# Side-chain substitutions in a minibinder against a Fur family regulator

An exposed β-strand poses a particular chemical problem: its backbone offers hydrogen bonds to almost any partner strand, so recognition must also come from the side chains around it. Here the target was a Fur family ferric uptake transcriptional regulator from Cyclobacteriaceae, and the starting design was a 65-residue minibinder. All structures were modeled rather than measured, and every effect on binding is likewise a prediction.

Target sequence: MGNTIARTKILKIISLAKHPVNYSGIKDLVGNSFSRVTIYRMLIRLEKESLIYRFPDLKGDFRYSICSGSEETTPNNHFQCTVCDTVYKLEREPIEVSIPDDYLVHTVQVLTAGICPECKIFKEN

Starting binder sequence: MSDFEEKFREIAKKFLGDDDEIKVRRVDDDNELAVAAGGGTLVVVKWNPDGEIIEIVVVKVEKKN

Backbone model:
């Protein structure tokens, strides 16, 4: 049994998403077509193939997004609204992280928490 | 009692796995930081005095020989 259809569909869902998606978002779109185990196996495969990446959100759930471009130095700067739970991908900025000198840094992912502009306007009103 | 340590370990465990070593360090009196390392990954979590997570940084690294 090949899972080429599952892999292709899950990759397409992630690539078309406006914001990084979690498992529930993927499950909602595939419905009963694929089991939980199948979905997670495809996510692992896609990550090993460097087509997607994952990061934990504020609640510890993984979010998945497309690896940008062919160049490997794409730091991922994300923001999660604590009101609506939406994760936004921010414009790239240099991020200085203090890492011990005996490590070579490959990637840096940053997630910050706050209230997004839409939720802030609603809260003020 | 350390609610932030439990939350940090839960997040780090999901990212680093059960076999990885987790070390927790406090760095700042106003904000708390925890660092976990395992398998070429560093996870840094920052939270405010109210116990809310305000930043998560994940760094993929390779140890130099």
């Amino acid at each position: 049994m090949g899972n080429t259809i599952a892999r292709t569909k899950i990759l397409k869902i992630i690539s078309l998403a406006k914001h990084p998606v979690n498992y529930s978002g993927i499950k909602d779109l595939v419905g009963n077509s694929f089991s939980r185990v199948t979905i997670y196996r495809m996510l692992i495969r896609l990550e090993k193939e460097s087509l997607i990446y994952r990061f934990p959100d504020l609640k510890g759930d993984f979010r998945y997004s497309i690896c940008s471009g062919s160049e490997e130095t794409t730091p991922n700067n994300h923001f999660q609204c604590t009101v609506c739970d939406t994760v936004y991908k921010l414009e790239r900025e240099p991020i200085e992280v203090s890492i011990p000198d005996d490590y070579l840094v490959h990637t840096v992912q940053v997630l910050t928490a706050g209230i997004c502009p839409e939720c802030k306007i609603f809260k003020e009103n | 009692m350390s609610d932030f340590e439990e939350k940090f370990r839960e997040i780090a465990k999901k990212f680093l796995g059960d076999d990885d070593e987790i070390k927790v360090r406090r760095v700042d009196d106003d904000n708390e930081l925890a660092v976990a390392a395992g398998g070429g990954t560093l996870v840094v979590v920052k939270w405010n005095p109210d116990g809310e997570i305000i930043e998560i940084v994940v760094v993929k690294v390779e140890k130099k020989n």

Target residues are labeled as such, and all others belong to the binder. The binder's fourth strand paired with the target strand spanning L104 to A113, while its first helix lay against the target segment from P56 to F62. Each step was compared with the parent sequence, the best design up to that point.

## The pairing strand and its neighbors

Step 1 introduced E55→Q/V58→T into the pairing strand. E55 had rested against target V110, while V58 had touched target P56 and made a backbone hydrogen bond to target Q109. The pair was predicted to be beneficial and was carried forward. Q55 kept the V110 contact, and T58 kept the backbone bond, although its P56 contact was absent in this model. Threonine preserves valine's strand-favoring branched shape while adding polarity, but the contacts did not explain the gain.

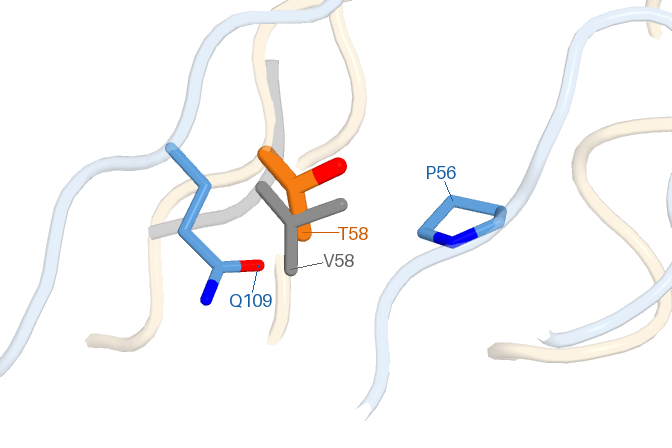
V58→T beside target P56 and Q109, with the old side chain in gray, the new one in orange and target residues in blue. Each close-up shows one of several predicted models, with close polar atoms joined by dashes; only those that persist from model to model count as bonds in the text.

In step 2, F15→V/V44→I altered a helix residue that lay on target P56 and F62, and a third-strand residue with no steady target contact. The design ranked higher and became the parent sequence. V15 reached the same partners as phenylalanine, I44 grazed target V97 to I99, and K14 gained a hydrogen bond to the backbone of target K59. A smaller side chain may have let the helix settle more closely, though I44 could also have contributed.

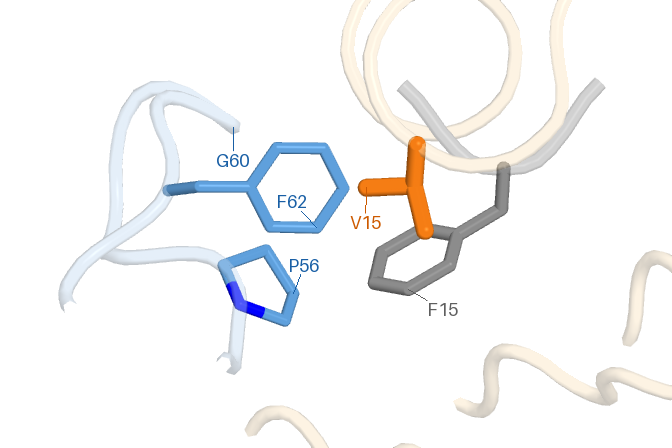
F15→V with target P56, G60 and F62.

Step 3 combined L33→R/L42→I/V59→A. L33 had made no lasting contact, L42 had touched target I99 and Y103, and V59 had touched target I99 and V105. This set was computed to be favorable, and all three substitutions were retained. R33 brushed target S98, I42 kept Y103, and A59 now met target V108. Both positions beside I99 gave up their contact with it, so relief of crowding was one possible explanation.

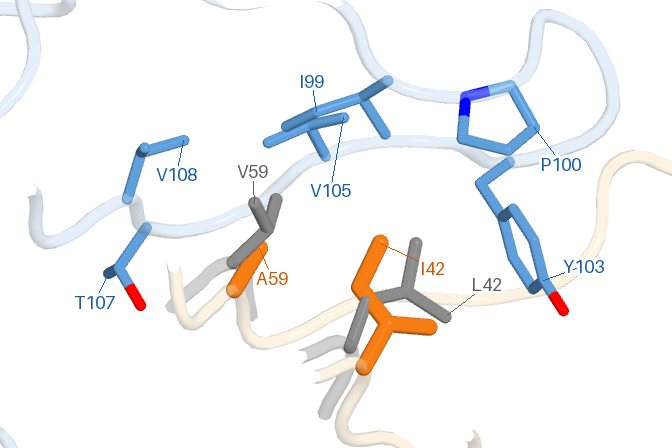
V59→A and L42→I among target I99, Y103, V105 and V108.

## The surface around target Y103

Step 4 tested I11→T/V61→P. In the helix, I11 had leaned on target G60, and in the strand, V61 had sat against target Y103 and V105. The variant ranked far lower. T11 lost its contact, and P61 only skimmed target L104 to H106. K64 also lost its backbone bond to target D102, and K14 its salt bridge to target D61. Proline lacks an amide hydrogen and fits poorly within a β-strand, so it may have distorted the pairing while the helix was loosened separately.

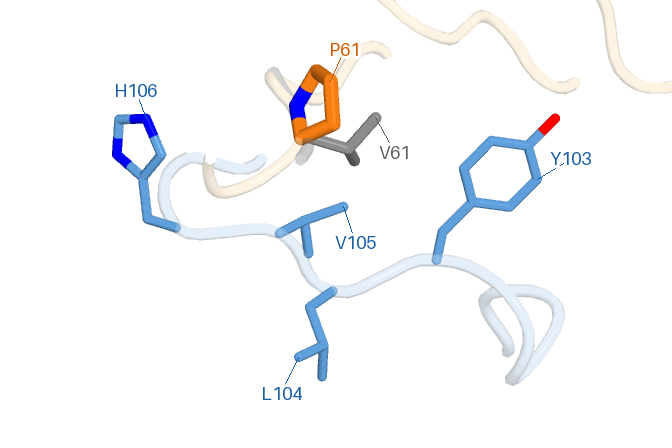
V61→P beside target Y103, L104, V105 and H106.

A37→L/I42→E/V61→M followed in step 5. All three original residues had bordered target Y103, A37 only lightly, and V61 had also met target V105. The prediction was strongly deleterious. Neither L37 nor E42 held a target contact, while M61 touched Y103 and target I99 but left V105. A carboxylate and a long, flexible methionine were probably poor replacements for branched hydrocarbons on this nonpolar surface.

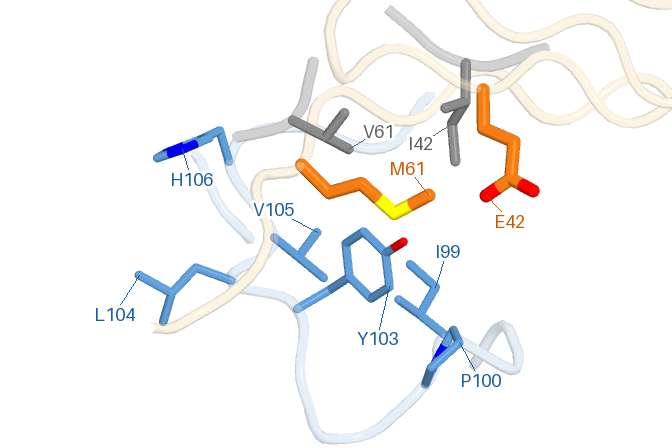
V61→M and I42→E near target I99, Y103 and V105.

## Along the paired strands

Step 6 made I53→M/Q55→E/K60→V. I53, in the loop preceding the strand, had touched target L58; Q55 had touched target V110; and K60 had formed backbone bonds with target H106 and T107. The combination was computed to be unfavorable. M53 kept L58, E55 made only glancing contacts, and V60 preserved the backbone bonds while adding contact with H106. Removing a positive charge near target E47 may have mattered, although the substitutions were not separated.

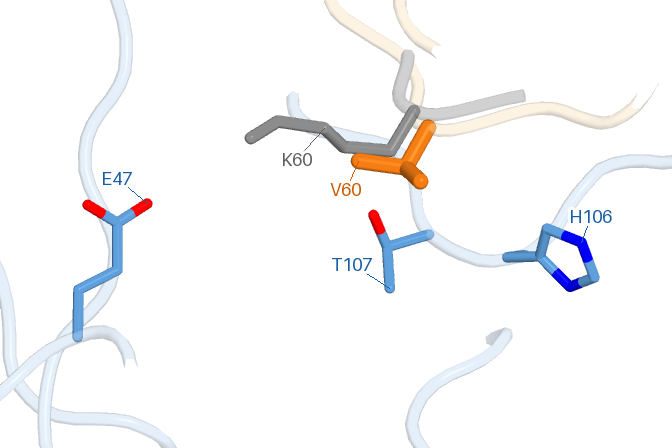
K60→V with target E47, H106 and T107.

Q55→E recurred in step 7, within Q55→E/E62→D/K63→E. Besides the contact of Q55 with target V110, the parent had E62 bonded to the backbone of target L104 and to target H106, and K63 against target Y103. The effect was predicted to be neutral, and the parent sequence stood. D62 and E63 reproduced their predecessors' contacts, while E55 again touched only lightly. These positions appeared tolerant of such polar exchanges, which made E55 a less likely sole cause of the decline in step 6.

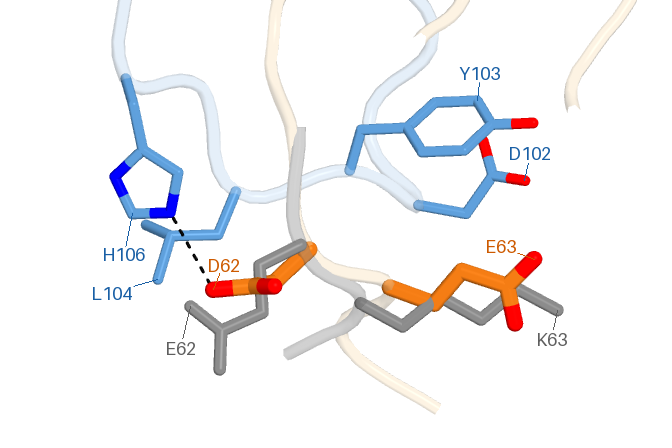
E62→D and K63→E alongside target D102, Y103, L104 and H106.

In step 8, I53→P/Q55→W replaced the residues lying on target L58 and V110, respectively. A much lower ranking resulted. P53 scarcely reached L58, and W55 lay on target I95 and V97 instead of V110. K14 lost its interactions with target K59, G60 and D61. The rigid proline or the bulky indole may have shifted the binder enough to pull the helix away.

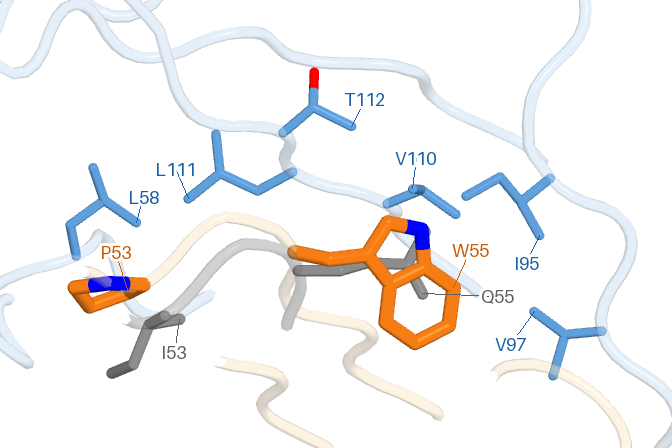
Q55→W and I53→P with target L58, I95, V97 and V110.

Step 9 comprised A59→Y/K60→G/E62→D. A59 had touched target V108, K60 had paired with target H106 and T107, and E62 had bonded to target L104 and H106. These changes were predicted to be deleterious. Y59 spread across target V97, P100, V105 and V108 and hydrogen-bonded to the backbone of target S98, but V57 lost V97. G60 and D62 kept the pairing. The ring may have crowded its neighbors, and glycine may have made the strand too flexible; in either case, added contacts did not improve the prediction.

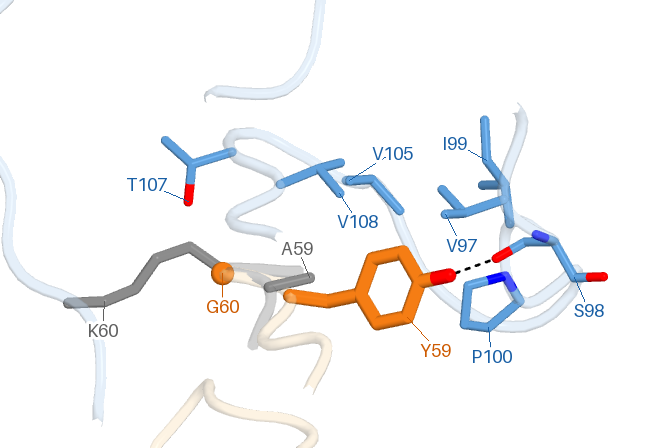
A59→Y and K60→G near target V97, S98, P100, V105 and V108.

## The helix and the start of the strand

Step 10 brought K14→H/V15→A/I54→T. K14 had engaged the backbone of target K59, touched target G60 and formed a salt bridge with target D61. V15 had covered target P56 and F62, and I54 had paired with target A113. The variant ranked lower. H14 retained only G60, A15 made marginal contacts, and T54 kept its backbone bond. Histidine presumably lacked lysine's reach and dependable charge, and alanine may have been too small for the surface that valine had covered.

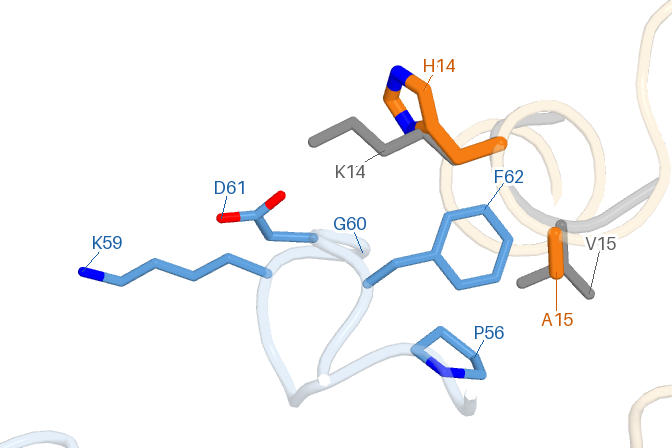
K14→H and V15→A facing target P56, K59, G60, D61 and F62.

Step 11 installed three aromatic residues, I53→W/Q55→H/V57→Y. The originals had touched target L58, target V110, and target V97 and V110, respectively. The result was computed to be highly unfavorable. W53 left L58 and just reached target A113, H55 moved to target T112, and Y57 kept valine's partners. As in step 8, rings at this end of the strand seemed difficult to accommodate.

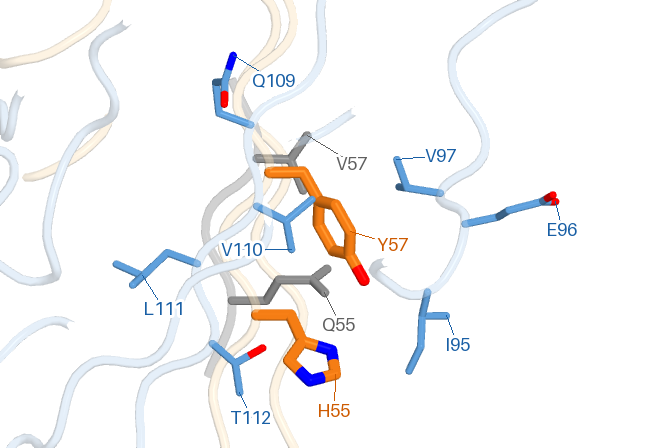
V57→Y and Q55→H beside target V97, V110 and T112.

## The periphery

D3→E/V27→L/V35→I, in step 12, changed residues in the helix, a loop and the second strand, none of which had steadily touched the target. The design ranked higher, and all three were carried forward. L27 and I35 both reached target P100, whereas E3 remained out of contact. K63 gained contact with target D102, although the contacts of I53 with target L58 and of I56 with target L111 diminished. Slightly longer hydrocarbons probably helped by covering the proline ring.

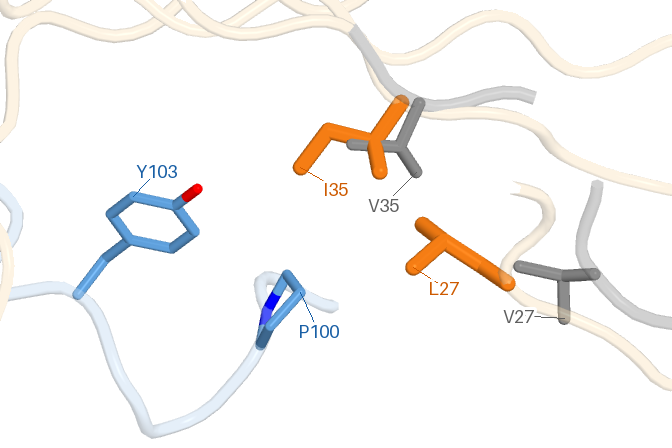
V35→I and V27→L near target P100 and Y103.

Step 13 examined D18→P/E21→G/K60→R. The loop residues D18 and E21 had no steady partners, while K60 in this parent formed a salt bridge with target E47 in addition to its backbone bonds. The ranking was essentially unchanged, so the parent was kept. P18 and G21 stayed clear of the target, and R60 preserved the pairing without the salt bridge. That particular ion pair therefore seemed dispensable, at least when the positive charge remained.

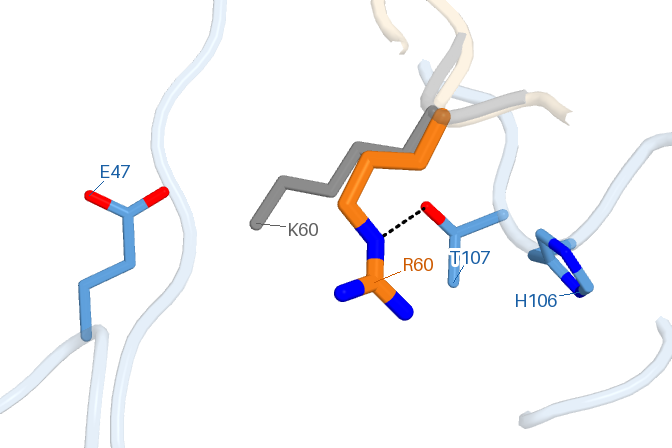
K60→R with target E47, H106 and T107.

## Side chains on both faces of the strand

In step 14, I53→Q/I56→F replaced I53, now only lightly touching target L58 and A113, and I56, which lay on L58 and paired with target L111. The pair was computed to be unfavorable. F56 kept the backbone bond, but neither new residue touched L58, and I11 lost target G60. The target leucine was apparently better served by aliphatic neighbors.

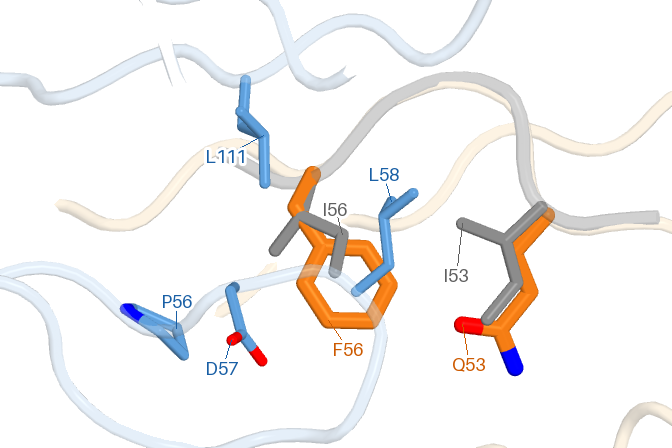
I56→F and I53→Q near target P56, L58 and L111.

Step 15 applied I53→L/V57→L/K63→L. I53 had grazed target L58 and A113, V57 had met target V97 and V110, and K63 had touched target Y103 and formed a salt bridge with target D102. This design ranked below the parent sequence. L53 behaved like isoleucine, L57 additionally reached target I99 and V108, and L63 kept only Y103. Leucine's weaker strand preference or greater bulk at 57 may have been costly. The lost salt bridge was a less persuasive cause, since glutamate at 63 had been tolerated in an earlier parent.

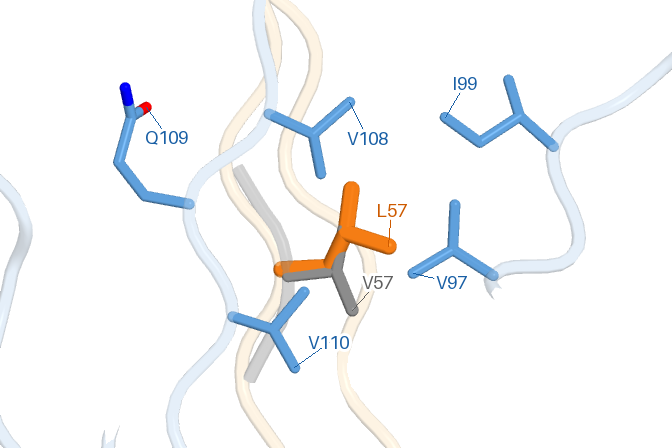
V57→L among target V97, I99, V108 and V110.

Three lysines were exchanged in step 16, K14→D/K60→D/K64→M. K14 had engaged target K59 to D61, K60 had bridged to target E47, and K64 had lain along target D101 to L104, hydrogen-bonding to the backbone of D101. The predicted effect was deleterious. D14 touched only target F62, D60 kept its pairing but lost E47, and M64 lost D101. Each lysine had been near a target carboxylate, so poorer charge complementarity was a plausible cause.

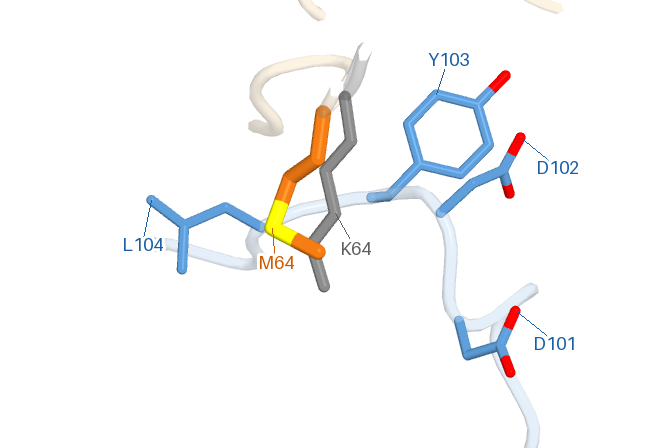
K64→M alongside target D101, D102, Y103 and L104.

Step 17 involved K13→R/K60→R. K13 had no regular target contact, and K60 had bonded to target E47, H106 and T107. The substitutions were predicted to be neutral and were not adopted. R13 stayed out of contact, while R60 again held the backbone bonds without the salt bridge, consistent with step 13.

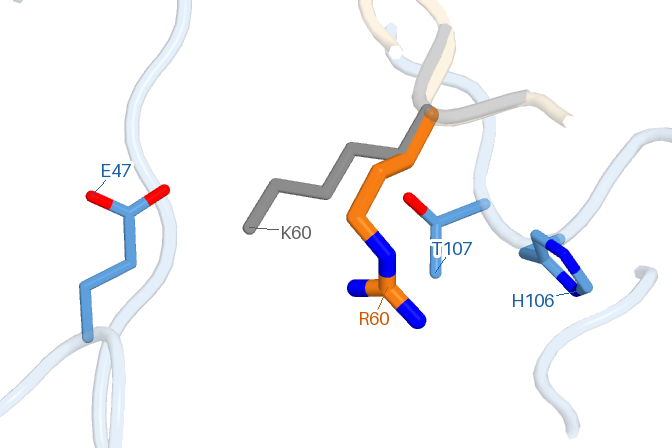
K60→R beside target E47, H106 and T107.

## The surfaces near target P56 and I99

Step 18 paired V15→E/L-for-I exchange at 42, that is, V15→E/I42→L. V15 had rested on target P56 and F62, and I42 on target Y103. The variant ranked far lower. L42 kept Y103, and E15 formed a salt bridge with target R54 but left P56. K14 lost its bonds to target K59 and D61. A charge on this nonpolar patch may have displaced the helix, though the return to leucine at 42 could have shared responsibility.

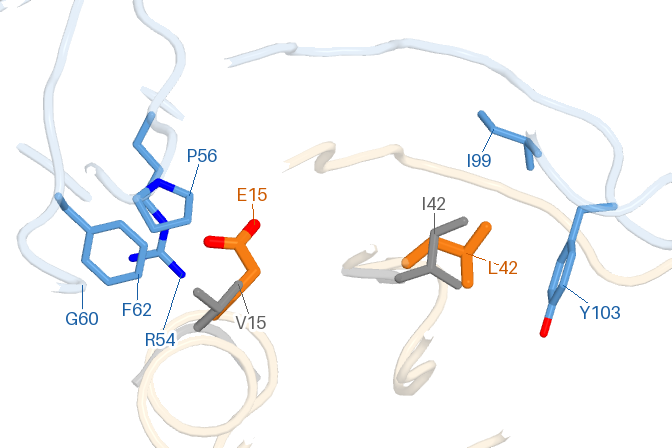
V15→E and I42→L with target R54, P56, F62 and Y103.

In step 19, T58→R/A59→V altered T58, which in this parent touched target P56 and paired with target Q109, and A59, which touched target V108. The outcome was computed to be strongly unfavorable. R58 kept threonine's contacts, and V59 added target I99. However, K14 lost its bond to target K59, R33 its bond to the backbone of target S98, and I35 its contact with target P100. Extra bulk mid-strand may have pushed the flanking regions away.

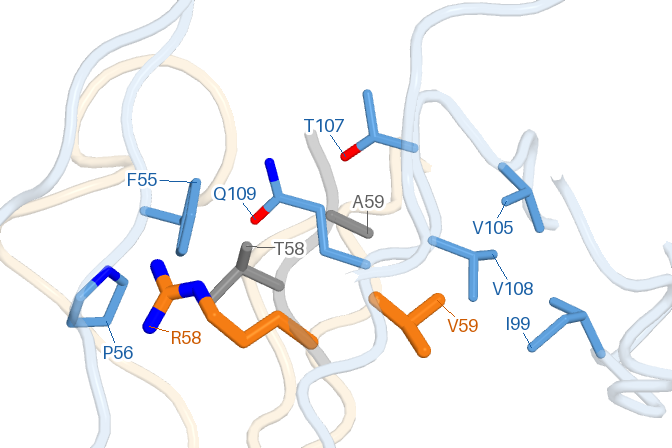
T58→R and A59→V among target P56, I99, V108 and Q109.

## What the predictions favored

The best design came from step 12 and also carried the substitutions of steps 1, 2 and 3. It ranked far above the starting design, and its interface was predicted with confidence.

Final binder sequence: MSEFEEKFREIAKKVLGDDDEIKVRRLDDDNERAIAAGGGTIVIVKWNPDGEIIQIVTAKVEKKN

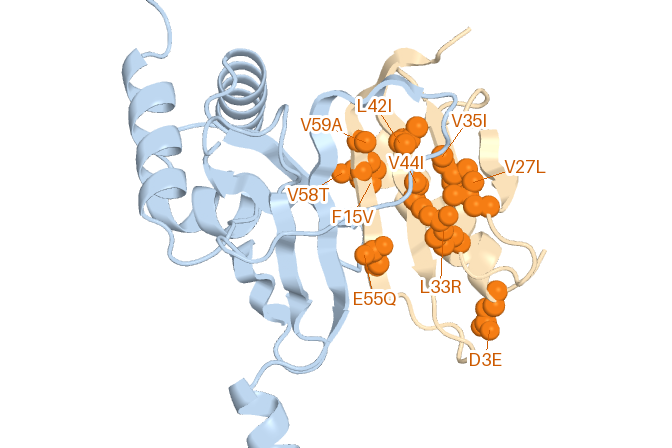
The final complex, with the target in pale blue, the binder in pale orange and side chains that differ from the start as orange spheres.

Because substitutions were made in groups, individual preferences remained inferences. The predictions favored a regular strand whose backbone at 54, 56, 58, 60, 62 and 64 paired with the target from A113 back to D102. They favored compact side chains along it: isoleucine at 56 against target L58, valine at 57 and 61, threonine at 58, and alanine at 59 against target V108. Around the strand, they favored aliphatic residues at 27 and 35 over target P100, at 42 on target Y103, and at 44 on target I99.

In the helix, the preferred arrangement was isoleucine at 11, valine at 15 on target P56 and F62, and lysine at 14 reaching target D61. Either lysine or arginine suited position 60, and lysine was retained at 64, while 55, 62 and 63 tolerated some polar exchanges. The predictions disfavored designs with proline or glycine in the pairing strand, aromatic rings between 53 and 59, or carboxylates at 15 and 42. New contacts often failed to pay off when established ones were lost elsewhere.